A binder for the ribosomal processing cysteine protease Prp from Sediminispirochaeta has to satisfy several kinds of chemistry at once. The site combines hydrophobic side chains, acidic patches on helices, basic residues on a strand, and backbone groups available for hydrogen bonding. The binder here is a nanobody. All structures and outcomes that follow are predicted by computation, and none has been measured.

Target sequence: MVTVVVSLDEAGIVREMTAEGHALGFAKGENPVCAAVTVLVRTYLRWIEIGGIESVEGEAPKSGVLYASVGKPCRERESLFQGASQFLLTGLSDLHETFPRQCSLRVKRFKE

Starting nanobody: EVQLVESGGGLVQAGGSLRLSCVASGITISSNYMAWYRQPPGNERDWVATIFRKLTEEADSVKGRFTVSRDNAKNTLYLQMNSLEPEDTATYYCWDSTNKIWGQGTLVTVSS

Predicted starting complex, target first:
């Protein structure tokens, strides 16, 4: 089981994310749900770096654990990051709905 | 013309229940990041509950008593409020974070 927790601010922008379980660590490549979650999360984090957010903090995962913290984008990029956040959540939500025993998703309010 | 219209507010005795509705027109809210906020008299607007697809979170002060839900066929967001307390007295607002639209609010008064 992969457990993903995403924290959103008032604008609907992803500000924190944790992922735990076999999907993100040293999991077997036989689990397509784990691979899909990994690709979504890693692609989003790399896209954020290209998109110019200066305060992305992530800690190296310990065997199947990932944590990322994303700073608030500047006003000019807010709509872009709202769209990217919705894209990520759509993919994660689809995996959770399709494979509920393999992907657990929680959406929380980000605390400043 | 895009708007959110809340209804269902009124005067209720402590311990009672109300169901608030937020009907969207001019937009579809089925996949939007939506929330309920409330503004007690003379105070700032406080977050109450959030919904994204089927995922919900309620504020600690209302958890177990309030439930947010959505009926996509009716393009309507709901807030079921049970075990109401005088401290729940406020104007309740529907918020669409995706489109950045507030409703006009509906007043809930809980008498002791």
């Amino acid at each position: 089981m992969v457990t993903v927790v995403v924290s959103l601010d008032e604008a609907g922008i992803v500000r924190e994310m944790t992922a735990e379980g076999h999907a993100l660590g040293f999991a077997k490549g036989e689990n397509p749900v784990c691979a899909a979650v990994t690709v979504l999360v890693r692609t989003y984090l790399r896209w954020i770096e290209i998109g110019g957010i200066e305060s992305v903090e992530g800690e190296a995962p310990k065997s199947g654990v990932l944590y990322a913290s994303v700073g608030k984008p500047c006003r000019e990029r807010e709509s872009l990051f709202q769209g990217a956040s919705q894209f990520l959540l759509t993919g994660l939500s689809d995996l959770h709905e399709t494979f509920p025993r393999q992907c657990s998703l929680r959406v929380k309010r980000f605390k400043e | 013309e895009v708007q959110l219209v809340e209804s269902g507010g009124g005067l209720v005795q402590a311990g009672g229940s109300l169901r608030l509705s937020c009907v969207a027109s001019g937009i579809t809210i089925s996949s939007n990041y939506m929330a309920w906020y409330r503004q007690p008299p003379g105070n700032e607007r406080d977050w109450v509950a959030t919904i994204f697809r089927k995922l919900t979170e309620e504020a600690d002060s209302v958890k177990g008593r309030f439930t947010v839900s959505r009926d996509n066929a009716k393009n309507t967001l709901y807030l079921q409020m049970n075990s109401l307390e005088p401290e729940d007295t406020a104007t309740y607002y529907c918020w669409d974070s995706t489109n950045k639209i507030w409703g006009q609010g509906t007043l809930v008064t809980v008498s002791s």

Residues are numbered sequentially along each chain, without an antibody numbering scheme. In the starting model, the nanobody's CDR1 meets the target around Leu8 and Gly12. CDR2 spans a helix and a strand, from target Leu89 to Arg109, and framework residues Tyr37 and Trp47 also engage Arg109. CDR3 reaches the target's Ala11–Gly12 loop and the helical residues Glu78 and Gln82. Edits always refer to the nanobody, and each candidate is built from, and compared with, the best design so far.

## Candidate 1: positions 33 and 55

Tyr33→Asn with Leu55→Val is predicted to weaken binding greatly. In the starting design, Tyr33 of CDR1 rests against target Leu8 and Gly12, while Leu55 of CDR2 lies on target Leu105 and Val107. Both replacements are smaller and may leave hydrophobic surface uncovered. The candidate has no dependable binding geometry, and the two effects cannot be separated.

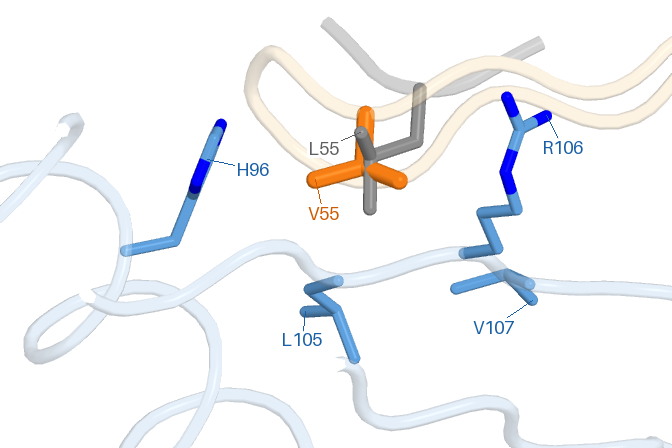
Leu55→Val near target Leu105 and Val107, with the old side chain in gray, the new one in orange and target residues in blue. Dashes in these pictures mark polar contacts in a single prediction; the text goes by what most predictions agree on, which may be fewer bonds.

## Candidate 2: position 57

On its own, Glu57→Ala is predicted to weaken binding sharply. This CDR2 glutamate lies along target Lys108 and hydrogen-bonds to the backbone of Arg109. Alanine offers neither a side-chain acceptor nor a negative charge beside these basic residues, which probably explains why the complex can no longer be modelled reliably.

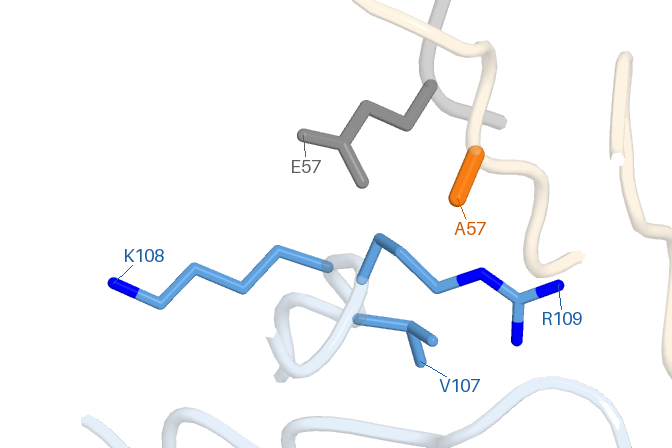
Glu57→Ala beside target Val107, Lys108 and Arg109.

## Candidate 3: position 98

Thr98→Ser leaves predicted binding essentially unchanged. The CDR3 threonine only grazes target Gln86, whereas serine forms a hydrogen bond to it. Such a bond may be worth little when both partners could bond to water instead. Thr98 stays.

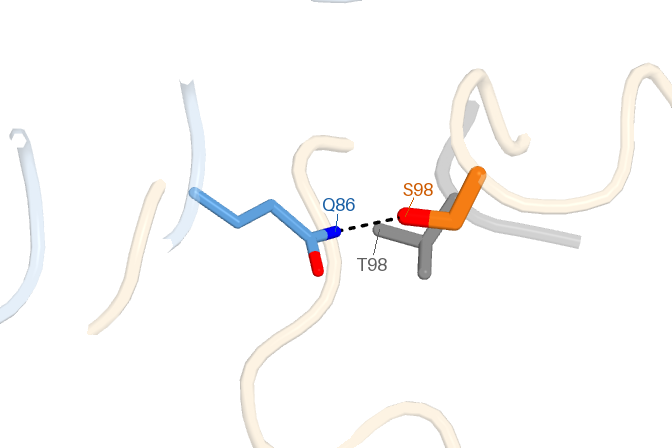
Thr98→Ser next to target Gln86.

## Candidate 4: positions 33, 57 and 97

Together, Tyr33→His, Glu57→Val and Ser97→Ala are predicted to weaken binding severely. Histidine offers target Leu8 a smaller, more polar ring. Valine cannot replace the glutamate's bond to Arg109, and alanine lacks the hydroxyl with which Ser97 in CDR3 can bond to the backbone of target Ala11 and Gly12. Losing the acid at 57 could suffice, as candidate 2 suggests, so little can be concluded about the other edits.

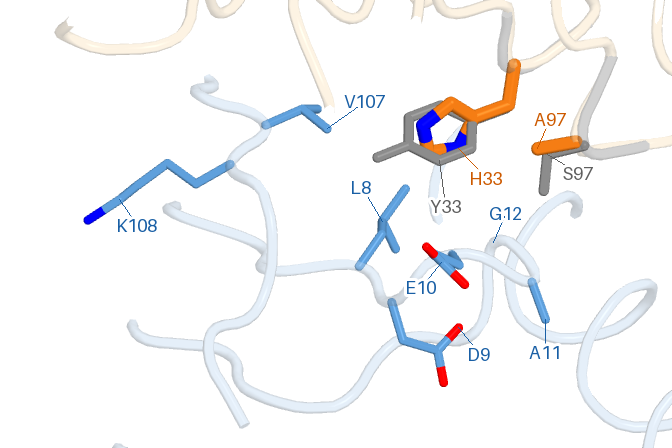
Tyr33→His and Ser97→Ala, laid onto the earlier design's pose, near target Leu8, Ala11 and Gly12.

## Candidate 5: positions 52 and 53

The CDR2 pair Phe52→Asn and Arg53→His is predicted to weaken binding by a wide margin. Phe52 covers target Leu89 and Ser93. Arg53 touches and hydrogen-bonds to Ser93 and forms salt bridges with Asp94 and Glu97. Asparagine gives up the aromatic surface, and histidine is short and mostly uncharged, so either could loosen the hold on this helix.

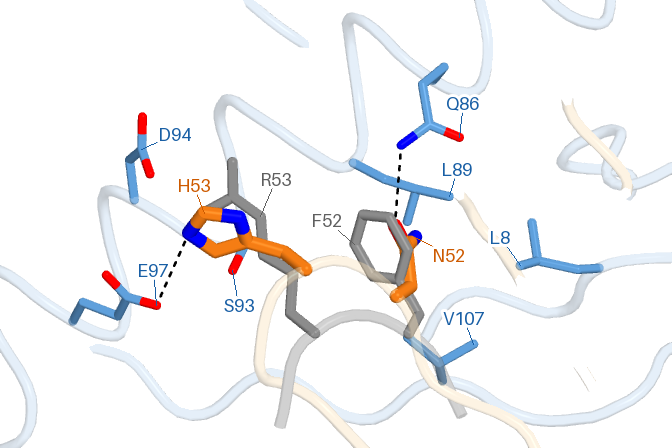
Phe52→Asn and Arg53→His facing target Leu89, Ser93, Asp94 and Glu97.

## Candidate 6: positions 33 and 52

With Tyr33→Trp and Phe52→Tyr, binding is predicted to weaken greatly. Both positions remain aromatic, yet the model finds no trustworthy placement. Tryptophan may fit poorly against target Leu8 and Gly12, or the added hydroxyl at 52 may lack a partner near Leu89. Staying within a chemical class does not guarantee the same fit.

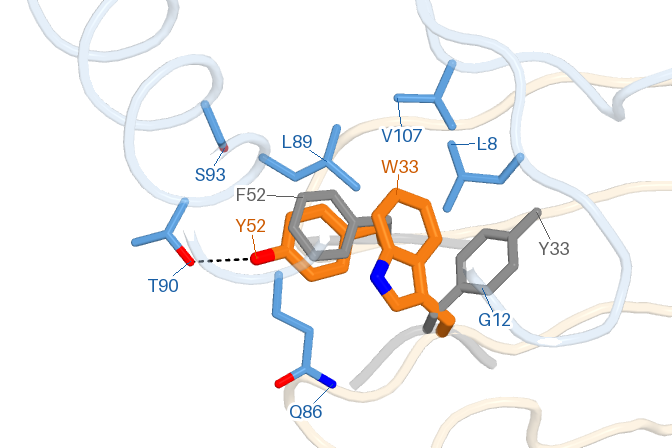
Tyr33→Trp and Phe52→Tyr near target Leu8, Gly12, Leu89 and Ser93.

## Candidate 7: position 52

The single edit Phe52→Leu is predicted to weaken binding markedly. Leucine is still hydrophobic, but it is smaller and branched where phenylalanine presents a flat face to target Leu89 and Ser93. The docking becomes uncertain, which suggests that this position needs a broad ring as well as hydrophobic character.

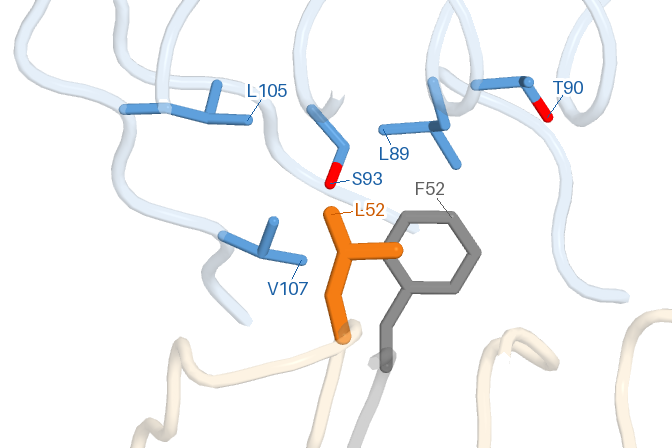
Leu replacing Phe52 beside target Leu89, Thr90 and Ser93.

## Candidate 8: positions 53 and 55

Arg53→Tyr combined with Leu55→Trp is predicted to weaken binding severely. Tyrosine cannot form the salt bridges to target Asp94 and Glu97, and tryptophan may crowd the space that leucine fills over Leu105 and Val107. With no settled geometry to inspect, both explanations remain open.

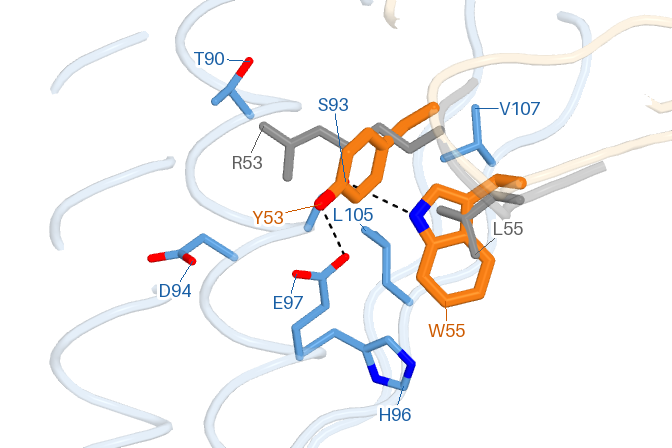
Arg53→Tyr and Leu55→Trp near target Asp94, Glu97, Leu105 and Val107.

## Candidate 9: positions 57 and 97

Binding is predicted to weaken sharply after Glu57→Gln and Ser97→Tyr. Glutamine retains the shape of glutamate but drops its charge beside target Lys108 and Arg109. Tyrosine puts a large ring where serine approaches the backbone of Ala11 and Gly12. Lost charge, crowding or both could be responsible.

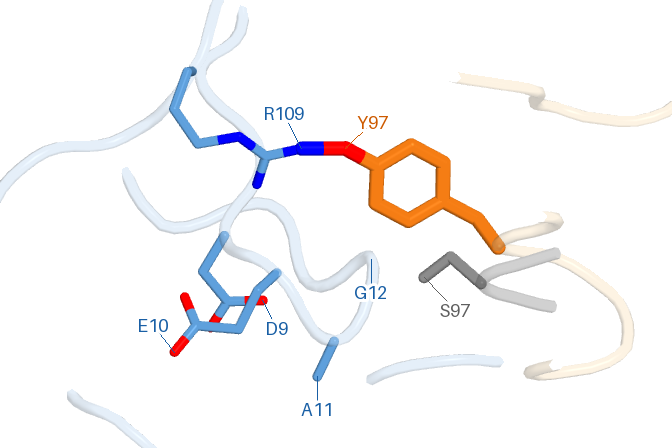
Ser97→Tyr at the target loop from Asp9 to Gly12.

## Candidate 10: positions 53, 55 and 57

Three CDR2 edits, Arg53→Trp, Leu55→Asn and Glu57→Trp, are predicted to weaken binding greatly. The original residues present a positive charge to target Asp94 and Glu97, a hydrocarbon to Leu105 and Val107, and a negative charge near Lys108. The replacements erase this whole pattern, a likely reason why no clear binding mode emerges.

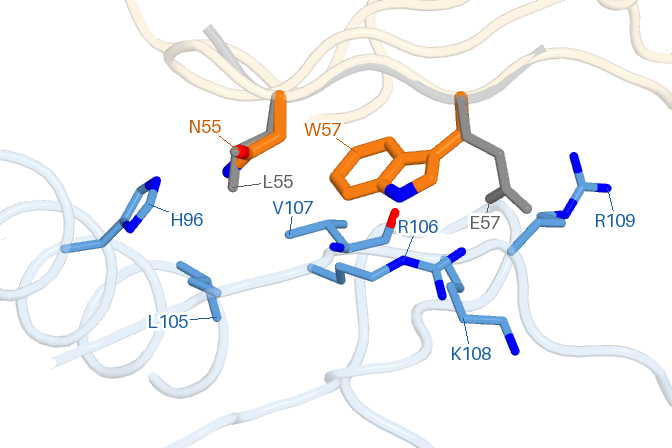
Leu55→Asn and Glu57→Trp, laid onto the earlier design's pose, along target Leu105 to Arg109.

## Candidate 11: positions 33, 53 and 55

Tyr33→Lys, Arg53→Lys and Leu55→Arg are together predicted to weaken binding drastically. Positions 33 and 55 now carry charges where they previously met the target's hydrophobic Leu8, Leu105 and Val107, and burying a charge is generally costly. Lysine at 53 keeps the positive charge of arginine, but its own effect cannot be read here.

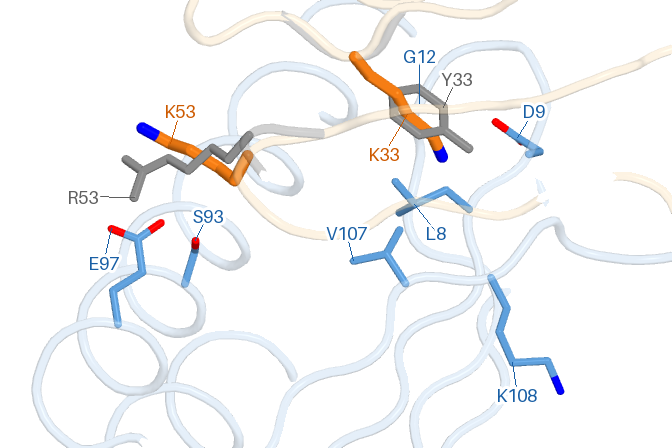
Tyr33→Lys and Arg53→Lys, laid onto the earlier design's pose, near target Leu8, Gly12, Ser93 and Glu97.

## Candidate 12: positions 33 and 98

Tyr33→Ile with Thr98→Leu is predicted to weaken binding. Isoleucine keeps a hydrophobic group for target Leu8 but lacks the ring and hydroxyl, while leucine replaces a residue that only brushes Gln86. The new contacts are uncertain. Position 33 is the likelier cause, given its fuller engagement, though neither edit is isolated.

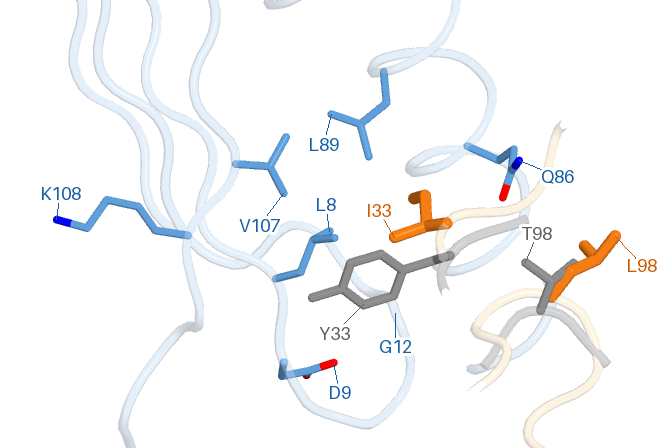
Tyr33→Ile and Thr98→Leu near target Leu8, Gly12 and Gln86.

## Candidate 13: positions 33 and 100

Pairing Tyr33→Ser with Lys100→Arg is also predicted to weaken binding. Lys100 in CDR3 forms a salt bridge with target Glu78 and leans against Gln82. Arginine could in principle keep that ion pair, whereas serine is probably too short to cover Leu8 and Gly12. The modelled arrangement is too doubtful to confirm either idea.

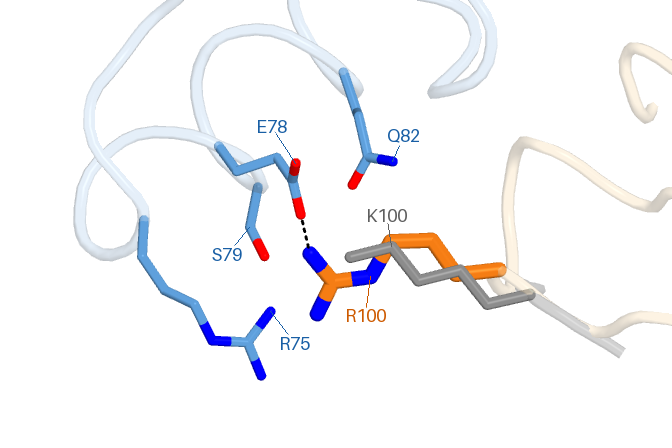
Lys100→Arg near target Glu78, Ser79 and Gln82.

## Candidate 14: position 33

Tyr33→Arg alone is predicted to weaken binding greatly. A flexible, charged side chain replaces the ring against target Leu8 and Gly12, and the nanobody loses its well-defined position. This isolates the importance of position 33 and, with the earlier variants, suggests that the patch suits tyrosine's particular shape and polarity. The starting design remains the best design so far.

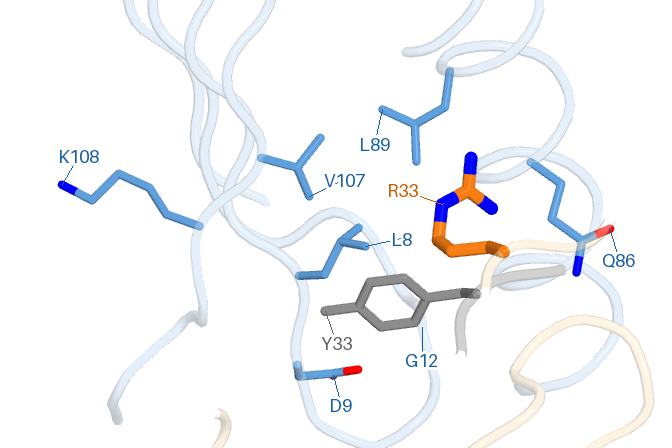
Tyr33→Arg beside target Leu8, Asp9 and Gly12.

## Candidate 15: position 57

Glu57→Asp is predicted to strengthen binding. Like glutamate, aspartate lies against target Lys108 and hydrogen-bonds to the backbone of Arg109, so the contacts alone do not explain the gain. A side chain shorter by one methylene may hold the same carboxylate in place with less loss of flexibility. This candidate becomes the best design so far.

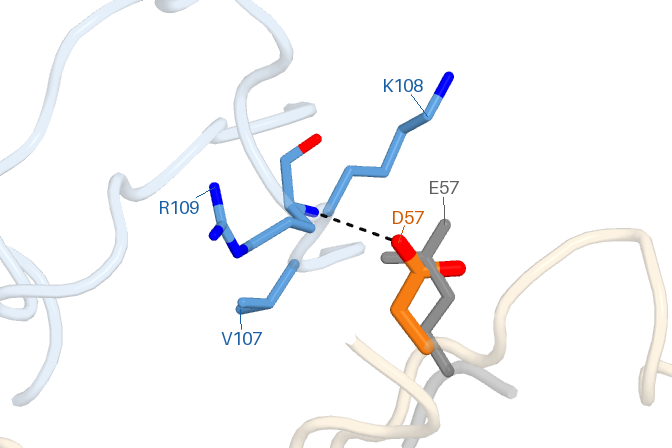
Glu57→Asp beside target Val107, Lys108 and Arg109.

## Candidate 16: positions 97 and 98

Added to Asp57, Ser97→Ala and Thr98→Asn are predicted to strengthen binding. In the preceding design, Ser97 hydrogen-bonds to the backbone of target Glu10, Ala11 and Gly12. Alanine instead nestles against Ala11 and uses its own backbone to bond to Gln82. Asn98, like threonine, only skims Gln86. The contacts change mainly at 97, but the gain belongs to the pair, and both edits are carried forward. Ala97 also appeared in candidate 4, a reminder that a poor combination need not rule out each of its parts.

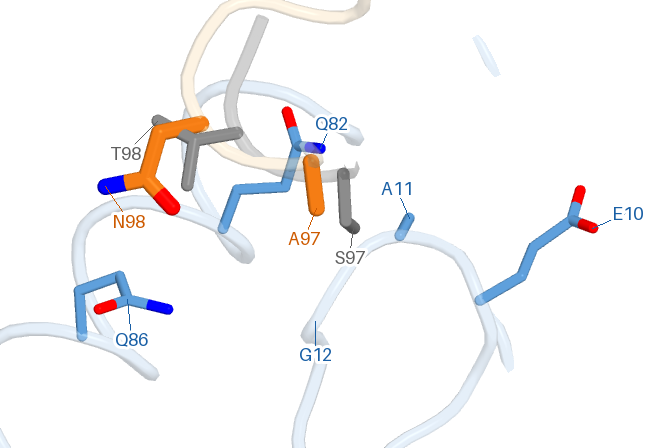
Ser97→Ala and Thr98→Asn near target Glu10, Ala11, Gly12, Gln82 and Gln86.

## Candidate 17: positions 30, 31 and 52

Ser30→Gly, Ser31→Gly and Phe52→Trp are jointly predicted to strengthen binding. In the best design so far, Phe52 contacts target Leu89. Tryptophan covers both Leu89 and Ser93 and adds a hydrogen bond to Gln86, consistent with its broader ring and NH donor. In CDR1, position 30 has no persistent target contact before or after, and Gly31 loses serine's faint touch on Gln86. Trp52 offers the most direct explanation, but the glycines could contribute through loop shape. All three edits are kept.

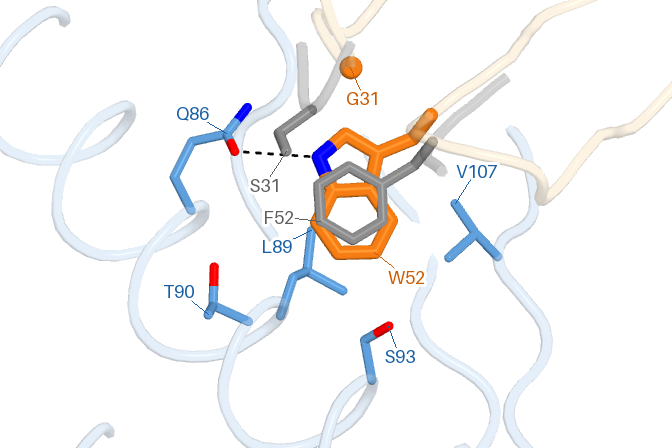
Phe52→Trp and Ser31→Gly near target Gln86, Leu89 and Ser93.

## What this target asks of a binder

Candidate 17 is the best design overall, with a confidently modelled interface and binding predicted to be far stronger than at the start. It carries Ser30→Gly, Ser31→Gly, Phe52→Trp, Glu57→Asp, Ser97→Ala and Thr98→Asn.

Final nanobody: EVQLVESGGGLVQAGGSLRLSCVASGITIGGNYMAWYRQPPGNERDWVATIWRKLTDEADSVKGRFTVSRDNAKNTLYLQMNSLEPEDTATYYCWDANNKIWGQGTLVTVSS

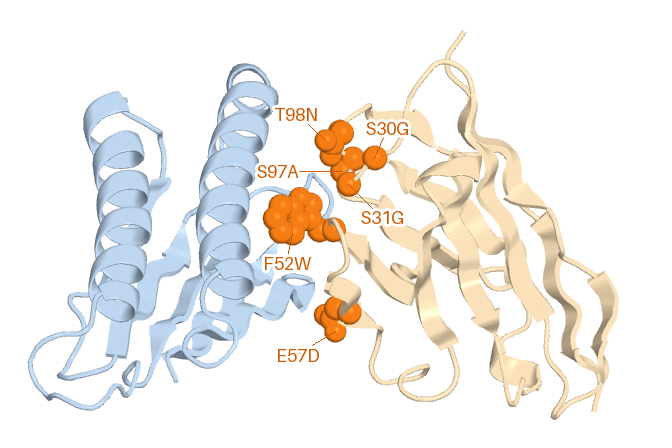
The final complex, with the target in pale blue, the nanobody in pale orange and side chains that differ from the start as orange spheres.

The clearest evidence concerns nanobody positions 33, 52 and 57, each tested by a single edit. The predictions favor tyrosine at 33, covering target Leu8 and Gly12 and, in the final model, bonding to the backbone of Asp9. They favor a broad aromatic at 52 over Leu89 and Ser93, with tryptophan in the best design. At 57 they favor a carboxylate beside Lys108 and Arg109, aspartate more than glutamate.

Other preferences rest on combined edits. Arg53 ends up with a salt bridge to target Asp94 and hydrogen bonds to Thr90 and Ser93, and Leu55 covers Leu105 and Val107. A small residue at 97 suits the loop at Ala11, while Lys100 pairs with Glu78 and bonds to Ser79. Nanobody Tyr37 and Trp47 at target Arg109, Asp60 at Lys111 and Trp95 at the Glu10 backbone complete the interface, but are never varied.

The predictions argue against removing the acid at 57, shrinking the ring at 52 or putting a positive charge at 33. Less directly, they discourage replacing Arg53 or Leu55 and adding bulk at 97. They favor keeping each hydrophobic patch covered and each charge matched, then refining side-chain size within that pattern.